# Substitutions at an antibody interface with a DUF5615 protein

The starting design was an antibody Fv, with both VH and VL set against a bacterial DUF5615 domain-containing protein. All structures and binding effects here were computed rather than measured, and they may be mistaken.

Target sequence: MNLRFLIDEDLPRSTAKMLAASGYGALDVRDIGLRGAKDREIFAYACQRNTVIVTADIGFASLGYLSFVSHAGIILLRLPAGISIKETNEILLLALRNLSGKEIANNIIVVDQRKIRIRRRKVR

Starting design: VH: EVQLVESGGGLVQPGGSLRLSCAASGYTSSSFDANWVRQAPGKGLEWVGWISNFFDSETYAADFKRRFTFSLDTSKSTAYLQMNSLRAEDTAVYYCAKDLSDSDLDDDGGEVWGQGTLVTVSS VL: DIQMTQSPSSLSASVGDRVTITCSASQDISLFLNWYQQKPGKAPKVLIYFMDSLESGVPSRFSGSGSGTDFTLTISSLQPEDFATYYCQQDWGDVDTFGQGTKVEIK

Predicted structure:
């Protein structure tokens, strides 16, 4: 399945452009009328479109209903304050080269400068 | 499957130096990282630091920054811990640990640990 | 550095008992709390990561819970193989830190 991404507004606008240039489908929430939207609204939009959310907002990791709802996956970037736009985009691309759609689907992927961690959805 | 083996421990005098190795086997990813954790006899776990080639970065706990240096040799799947200016309180078992995070390992969990290597700093 | 305080330092329990171990962080660490088990003469083994996610192969009698600064490891029905020392660990900050450990012994 071809991966599609929804980029949250706490990430650079260039991130969606970079993913599109790399052959992915990518949208920025600011370009589709979701500027300022709550995490739940962004999640609902992404679920309806089978789209992976990319965000720096750790609040997405805390959404209790993630265990009960199928989703395309959430990529959480935990990067230091002051990191450049270029470095942010490079780390995201590096992470995607090391991940499959199977690993991303239904899971929370935590990416920092050290490694990729996968918080797997619990089996009911 | 993936195994880590630490080596290079032994008896050393205060002020001395020692290099520990952490060799990975059964590991085929280009991404390589190592955590170093130590445990003094009868004491709890103490994190020393980590090194990773994911974004070419490393971090040390404050007590070790000036005396300990990490390195990687990815061609040998080996991490190194260079310890200098050793003190009696550095006596401990030194473990390395590695996160396993690719799709080939998704059912087996995220971490593998070595057996540890004992460093004794004594006159 | 973020300090992690475990309680109790040790406890005695019987097979079949429900055991709880608590861990408090000196600041909010979100979900970035892990639990380890260590048996004498062995390396630590991760049980739980991201506060409540069970590592593959870990029995379902182990569970984690908590929020922000206060976290709990629960063993719902203690088994003979569960007598060990347990550590919490945070990986929120730039520097990881462990709690001091909790030794679970046979009563």
């Amino acid at each position: 399945m071809n991966l599609r991404f929804l980029i949250d507004e706490d990430l650079p606008r260039s991130t969606a452009k970079m993913l599109a240039a790399s052959g992915y489908g990518a949208l920025d929430v600011r370009d589709i009328g979701l500027r300022g939207a709550k995490d739940r609204e962004i999640f609902a939009y992404a679920c309806q479109r089978n789209t992976v959310i990319v965000t720096a907002d750790i609040g997405f990791a805390s959404l209790g209903y993630l265990s009960f709802v199928s989703h395309a996956g959430i990529i959480l970037l935990r990067l230091p304050a002051g990191i450049s736009i270029k470095e942010t985009n490079e780390i995201l691309l590096l992470a995607l080269r090391n991940l499959s759609g199977k690993e991303i689907a239904n899971n929370i992927i935590v990416v920092d400068q050290r490694k990729i961690r996968i918080r797997r959805r619990k089996v009911r | 499957e993936v195994q880590l083996v630490e080596s290079g421990g032994g008896l050393v005098q205060p002020g001395g130096s020692l290099r520990l190795s952490c060799a990975a086997s059964g590991y085929t990813s280009s991404s390589f990282d190592a955590n170093w954790v130590r445990q003094a006899p009868g004491k709890g776990l103490e994190w020393v630091g980590w090194i990773s080639n994911f974004f070419d970065s490393e971090t040390y706990a404050a007590d070790f920054k000036r005396r300990f240096t990490f390195s990687l040799d990815t061609s040998k799947s080996t991490a190194y811990l260079q310890m200098n200016s050793l003190r009696a309180e550095d006596t401990a078992v030194y473990y390395c640990a590695k996160d396993l995070s690719d799709s080939d390992l998704d059912d087996d969990g995220g971490e593998v640990w070595g057996q540890g290597t004992l460093v004794t700093v004594s006159s | 550095d973020i300090q992690m305080t475990q309680s109790p330092s040790s406890l005695s329990a019987s097979v079949g008992d429900r055991v709880t171990i608590t861990c408090s962080a000196s600041q909010d660490i979100s979900l970035f709390l892990n639990w380890y088990q260590q048996k004498p003469g062995k390396a630590p083994k991760v049980l739980i990561y991201f506060m409540d996610s069970l590592e593959s192969g870990v029995p379902s009698r182990f569970s984690g819970s908590g929020s922000g600064t206060d976290f709990t490891l629960t063993i719902s029905s203690l088994q003979p193989e569960d007598f060990a020392t347990y550590y919490c660990q945070q990986d929120w900050g730039d520097v990881d830190t462990f709690g001091q450990g909790t030794k679970v012994e046979i009563k």

Numbering is sequential along each chain rather than by an antibody scheme. Binder residues carry a VH or VL label, and all others belong to the target.

The Fv straddled a basic stretch of the target, where VL Asp96, VH Asp99 and VL Asp91 formed salt bridges with Arg114, Lys115 and Arg117, respectively, and VL Asp52 paired with Arg119 and Lys122. VH Phe54 and VH Phe55 leaned on the helix around Leu94, while VL Phe32 and VL Phe50 covered the strand residue Val110.

## VH p.Phe55Tyr, p.Asp102Ser; VL p.Phe32Ser, p.Tyr49Val

This variant scored far below the starting design, which remained the reference, meaning the best design so far. No reliable pose emerged. VL Phe32 had lain against target Arg78, Val110 and Arg117, a surface that serine probably could not cover, although the other substitutions may have shared the blame.

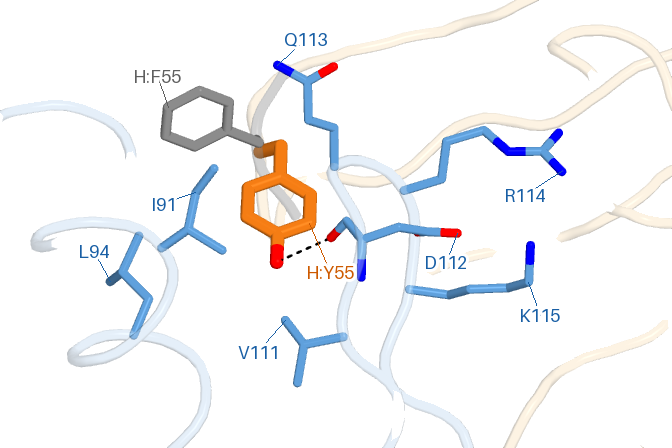
VH p.Phe55Tyr near target Ile91, Leu94 and Gln113, with the old side chain gray, the new one orange and target residues blue. Only one of the repeated predictions is pictured each time, with dashes for its possible hydrogen bonds; the discussion ignores those that don't recur across predictions.

## VH p.Ser103His

The predicted effect of histidine here was strongly negative. The serine, in CDR-H3, had hydrogen-bonded through its backbone to target Glu103, whereas the variant could not be placed with confidence. Histidine has the same backbone groups, so that contact alone did not explain the result.

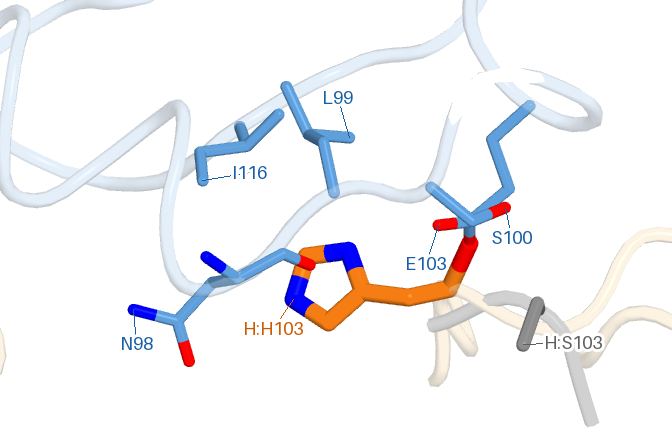
VH p.Ser103His beside target Asn98, Leu99 and Glu103.

## VL p.Trp92Leu

With leucine at this CDR-L3 position, computed binding went up sharply, and the variant became the reference. Tryptophan had touched target Ile58 and Arg78 and made a backbone hydrogen bond to the latter. Leucine kept only Ile58. Nearby, VL Phe32 traded Arg78 for Leu76, and VL Ser53 gained a hydrogen bond to Lys122. A smaller hydrophobic side chain may have let VL settle more comfortably against the target.

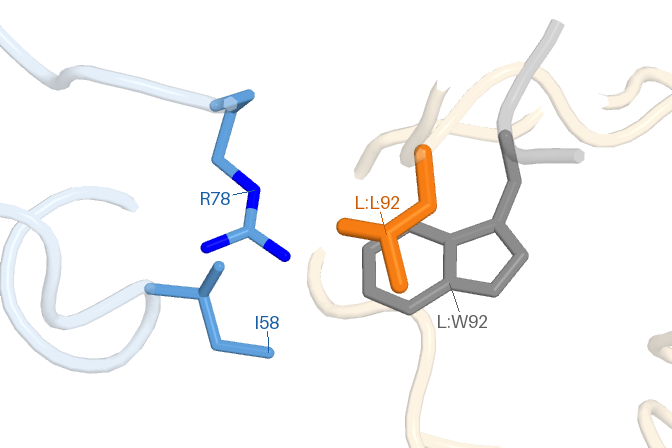
VL p.Trp92Leu with target Ile58 and Arg78.

## VH p.Ser52Tyr; VL p.Asp52Asn, p.Gly93Lys, p.Asp94Gly

Together, these substitutions made a much poorer predicted binder, with no dependable pose. In the reference, VH Ser52 had hydrogen-bonded to the backbone of target Arg114, and VL Asp52 had paired with Arg119 and Lys122. Removing two acids while adding a lysine plausibly worked against so basic a surface, and the tyrosine may have added crowding.

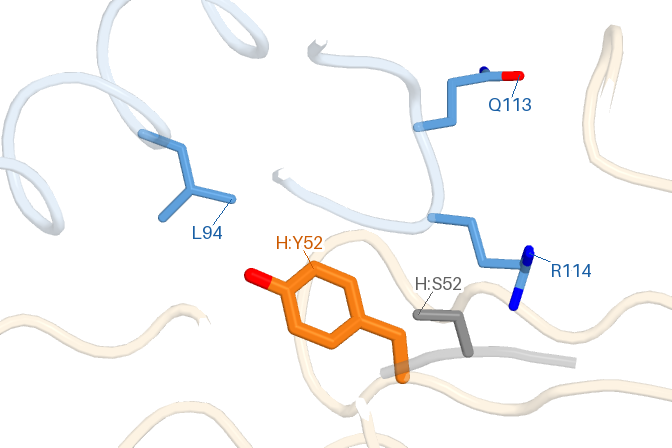
VH p.Ser52Tyr near target Leu94, Gln113 and Arg114.

## VH p.Asp99Leu; VL p.Ser30Arg, p.Asp91Gly

This combination was computed to be highly unfavorable, and its placement was uncertain. It removed the acidic partners of target Lys115 and Arg117. It also put a long, positive side chain where VL Ser30 had hydrogen-bonded to Ser62 and the backbone of Ile58. Charge mismatch was again a reasonable suspect.

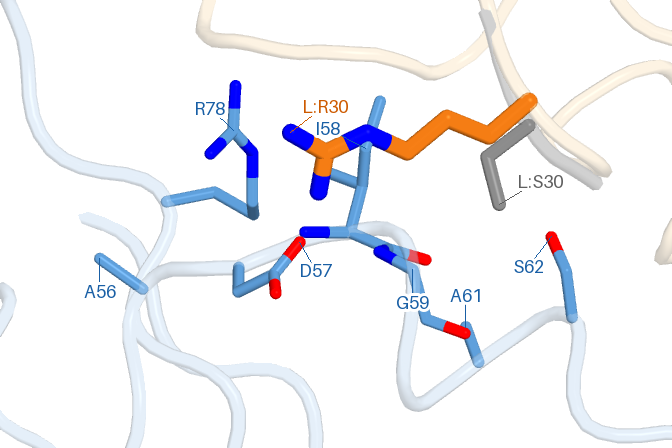
VL p.Ser30Arg, laid onto the earlier pose, near target Ile58, Ser62 and Arg78.

## VH p.Asp99Trp; VL p.Ser30Arg, p.Leu31Thr, p.Leu92Ile

Computed binding went down steeply with this set, leaving no trustworthy structure. VH Asp99 had supplied a salt bridge to target Lys115, VL Leu31 had rested on Ala61 and Arg119, and VL Ser30 and VL Leu92 had both met Ile58. Charge and shape changed together, so their costs could not be separated.

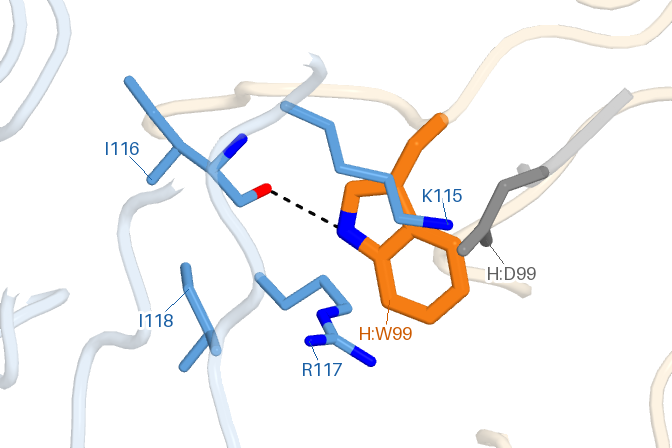
VH p.Asp99Trp beside target Lys115 through Ile118.

## VH p.Asp102Tyr, p.Ser103Tyr; VL p.Ser30Asp, p.Leu31Phe

The variant scored above the reference, and all four substitutions were carried forward. VH Asp102 had lacked a stable contact. In a shifted pose, the tyrosine replacing it lay against target Leu94, Arg114, Lys115 and Ile116, with hydrogen bonds to Asn98 and the backbone of Asp112. VH Tyr103 only grazed Asn98.

VL Asp30 stayed on Ile58 and Ser62, though without the bond to the Ile58 backbone, and VL Phe31 kept the leucine's partners. VH Tyr102, offering both a broad ring and a hydroxyl, looked like a contributor, but it was never tested alone.

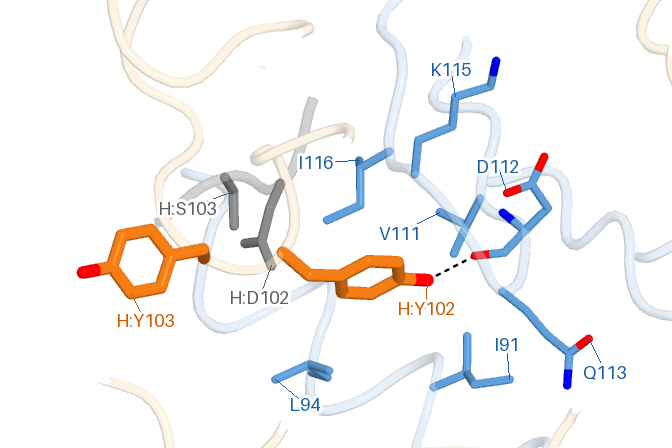
VH p.Asp102Tyr and p.Ser103Tyr near target Leu94, Asp112 and Ile116, with the old binder laid onto the new pose.

## VH p.Tyr103Asn, p.Leu105Thr; VL p.Phe31Glu, p.Phe50Gln

Here the predicted effect was large and negative, and the binding arrangement was unresolved. VL Phe50 had spanned target Val110, Arg117, Ile118 and Arg119, VL Phe31 had covered Ala61 and Arg119, and VH Leu105 had met Asn98 and Leu99. The polar replacements probably gave up more packing than an extra negative charge could repay.

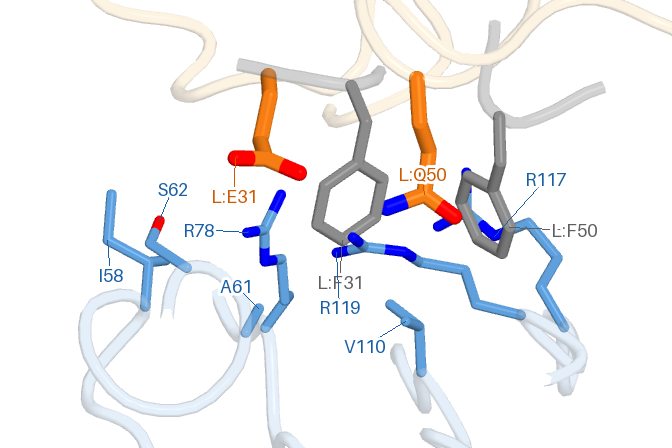
VL p.Phe50Gln and p.Phe31Glu with target Ala61, Val110, Arg117 and Arg119.

## VH p.Asp99Gln

Glutamine at this position gave a poorer predicted binder. Both side chains rested against target Lys115, and in this reference the aspartate had no salt bridge to lose. Its charge may still have helped through longer-range attraction. Neighboring contacts also rearranged, with VH Ser101 leaving Ile116 and VH Tyr102 leaving Leu94.

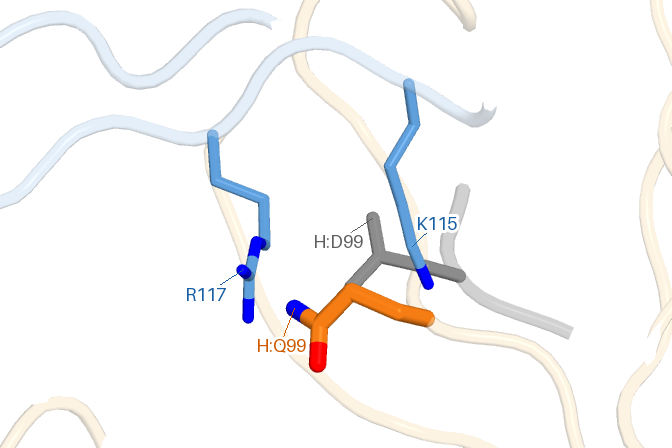
VH p.Asp99Gln beside target Lys115 and Arg117, with the old binder laid onto the new pose.

## VH p.Tyr103Thr

The threonine variant scored below the reference. Tyrosine had merely brushed target Asn98, and threonine found no lasting partner, so direct contacts explained little. However, the pose moved, and VH Tyr102 lost Leu94 and its bond to the Asp112 backbone. The ring of VH Tyr103 may have helped position the loop.

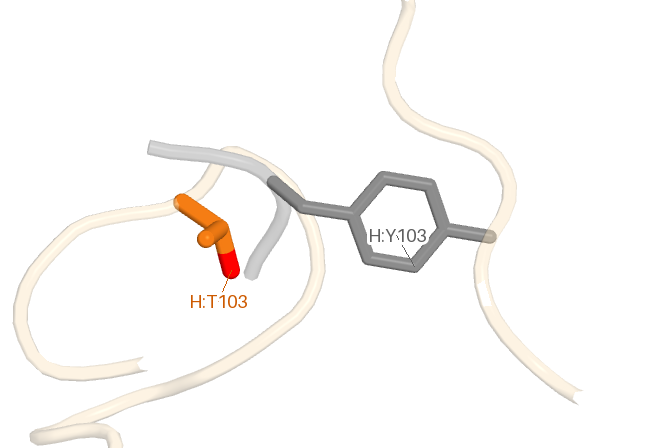
VH p.Tyr103Thr, with the old binder laid onto the new pose and no target residue close enough to draw.

## VH p.Asn35Val, p.Tyr102Arg; VL p.Asp52Glu, p.Ser53Thr

These substitutions were computed to be unfavorable. VH Arg102 formed a salt bridge with target Glu103 but gave up the tyrosine's broad packing. VH Val35 lost the hydrogen bond to Arg114, and VL Thr53 lost the one to Lys122, while VL Glu52 preserved the aspartate's salt bridges. The new ion pairing apparently did not offset the losses.

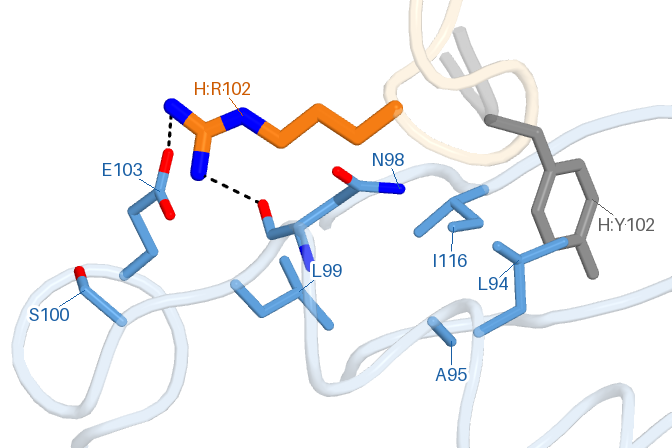
VH p.Tyr102Arg among target Leu94, Asn98, Glu103 and Ile116.

## VH p.Ser57Asn, p.Ser101Tyr, p.Tyr102Leu; VL p.Phe31Tyr

This set scored far below the reference and yielded no convincing pose. VH Ser101 had sat close enough to bond with the backbone of target Ile116, perhaps leaving little room for tyrosine. Next door, VH Leu102 lacked both the ring and the hydroxyl of its predecessor. The other substitutions, facing Gln113 and Ala61, could also have mattered.

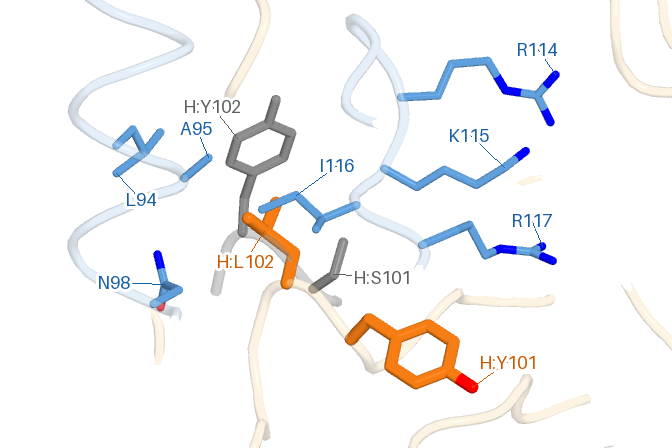
VH p.Tyr102Leu and p.Ser101Tyr near target Leu94, Lys115 and Ile116.

## VH p.Asp99Trp, p.Leu105His; VL p.Phe32Met, p.Asp52Tyr

The result was a far poorer predicted binder, in an altered pose. VL Met32 kept target Ile58 but lost Arg78 and Val110, and VH His105 let go of Asn98 and Leu99. VH Trp99 reached Lys115 and Arg117, while VL Tyr52 touched Arg119 and Lys122 without the former salt bridges. Aromatic bulk seemed a weak replacement for negative charge at these sites.

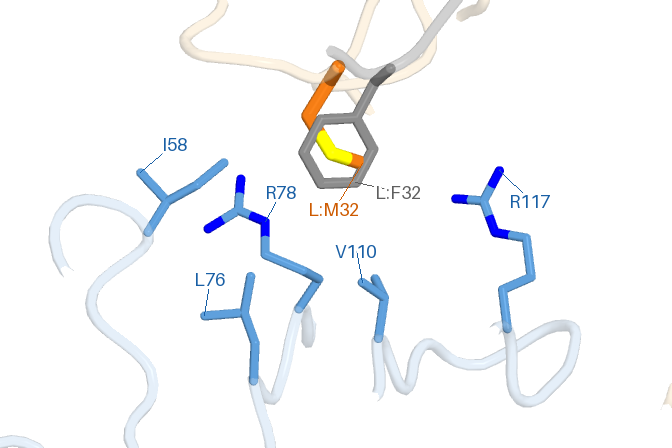
VL p.Phe32Met with target Ile58, Leu76, Arg78 and Val110.

## VH p.Asp99Trp, p.Asp104Gln; VL p.Ser53Tyr

Computed binding went down a long way for this variant. VH Trp99 again met target Lys115 and Arg117, and VL Tyr53 exchanged a hydrogen bond to Lys122 for packing against Arg119 and Lys122 and a bond to the Arg120 backbone. VH Gln104 made no persistent contact. The loss of two acids, along with a shift that took VH Ser101 off Ile116, may have outweighed the added packing.

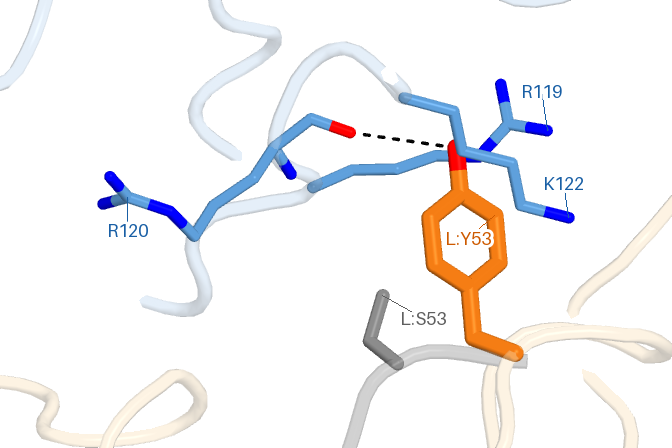
VL p.Ser53Tyr beside target Arg119, Arg120 and Lys122.

## VH p.Phe55Tyr, p.Ser57Gly; VL p.Asn34Ser, p.Ser53Thr

The predicted effect of this group was strongly negative. VH Tyr55 gained a hydrogen bond to target Glu90 but left Gln113, as did VH Gly57. VL Thr53 no longer bonded to Lys122, and VL Ser34 lost a marginal contact with Arg117. The pose also shifted, loosening VH Tyr102, so the cost may have been spread across the interface.

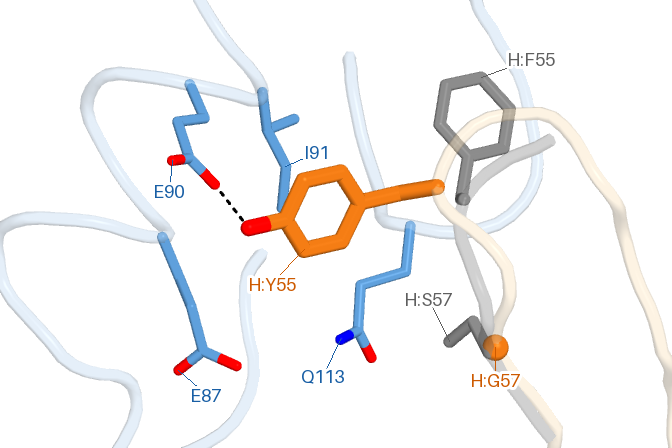
VH p.Phe55Tyr and p.Ser57Gly near target Glu90, Ile91 and Gln113, with the old binder laid onto the new pose.

## VH p.Asp33Thr; VL p.Asp30Ala, p.Ser53Glu

This variant was computed to be favorable and became the reference. VH Asp33 had made no consistent contact, whereas threonine lay against target Arg114 and hydrogen-bonded to its backbone. VL Glu53 traded the serine's bond to Lys122 for a salt bridge with Arg119 and a bond to the Arg120 backbone. VL Ala30 kept Ile58 but lost Ser62, and VH Asp99 regained its salt bridge with Lys115.

No single substitution could be credited. Still, the binder became less negative overall, suggesting that the placement of acids mattered more than their number.

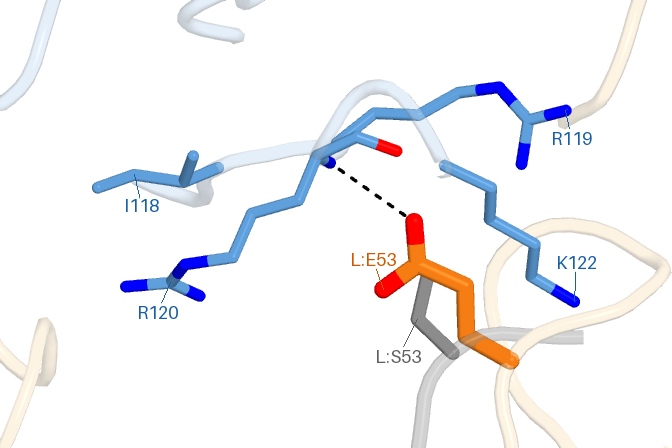
VL p.Ser53Glu with target Ile118, Arg119, Arg120 and Lys122.

## VH p.Trp50Gln

With glutamine in this CDR-H2 position, computed binding went down. It still touched target Arg114, as tryptophan had, but the backbone hydrogen bonds from VL Leu92 to Arg78 and from VL Gly93 to Arg114 disappeared. The large ring may have braced the arginine and the adjoining VL loop.

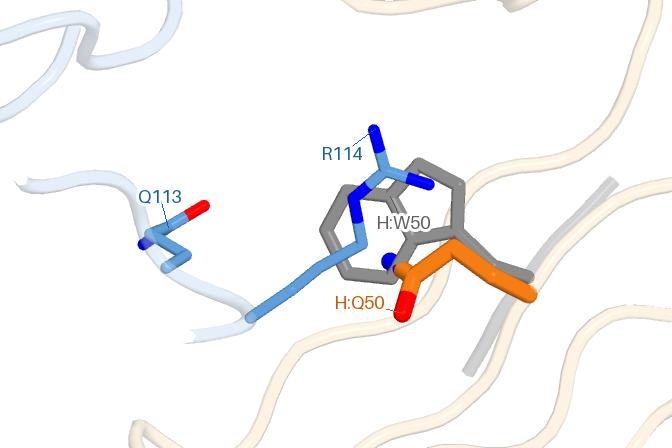
VH p.Trp50Gln beside target Gln113 and Arg114.

## The substitutions carried forward

The best design overall combined VH p.Asp33Thr, p.Asp102Tyr and p.Ser103Tyr with VL p.Ser30Ala (by way of aspartate), p.Leu31Phe, p.Ser53Glu and p.Trp92Leu. It was a far better predicted binder than the start, with a confidently modelled interface.

Final design: VH: EVQLVESGGGLVQPGGSLRLSCAASGYTSSSFTANWVRQAPGKGLEWVGWISNFFDSETYAADFKRRFTFSLDTSKSTAYLQMNSLRAEDTAVYYCAKDLSYYDLDDDGGEVWGQGTLVTVSS VL: DIQMTQSPSSLSASVGDRVTITCSASQDIAFFLNWYQQKPGKAPKVLIYFMDELESGVPSRFSGSGSGTDFTLTISSLQPEDFATYYCQQDLGDVDTFGQGTKVEIK

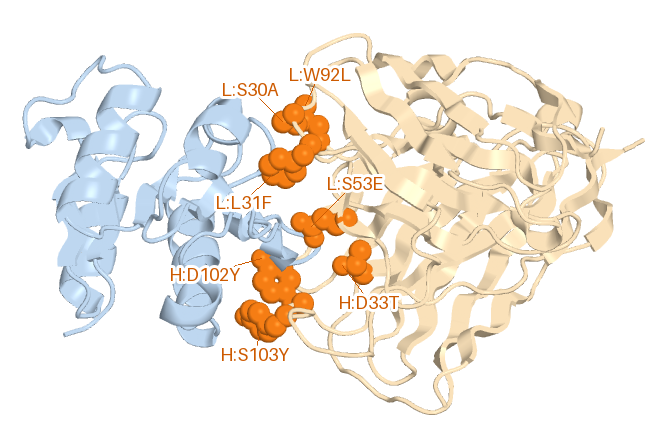
The whole final complex, with the target pale blue, the binder pale orange and side chains that differ from the start as orange spheres.

The predictions favored acids placed directly opposite the target's basic residues: VL Asp96 at Arg114, VH Asp99 and VH Asp104 at Lys115, VL Asp91 at Arg117, and VL Asp52 and VL Glu53 at Arg119. Around these pairs they favored aromatic packing, with VL Phe31, VL Phe32 and VL Phe50 around Val110, VH Phe55 on Ile91 and Leu94, and VH Tyr102 along Arg114 to Ile116. Small polar residues, VH Thr33 and VH Asn35, added hydrogen bonds to Arg114.

Single substitutions gave the clearest preferences: leucine over tryptophan at VL 92, tryptophan over glutamine at VH 50, aspartate over glutamine at VH 99, and tyrosine over threonine at VH 103, where histidine also fared badly. Less directly, the combined variants argued against adding positive side chains, replacing paired acids with bulky neutral residues, or making the VL phenylalanines polar.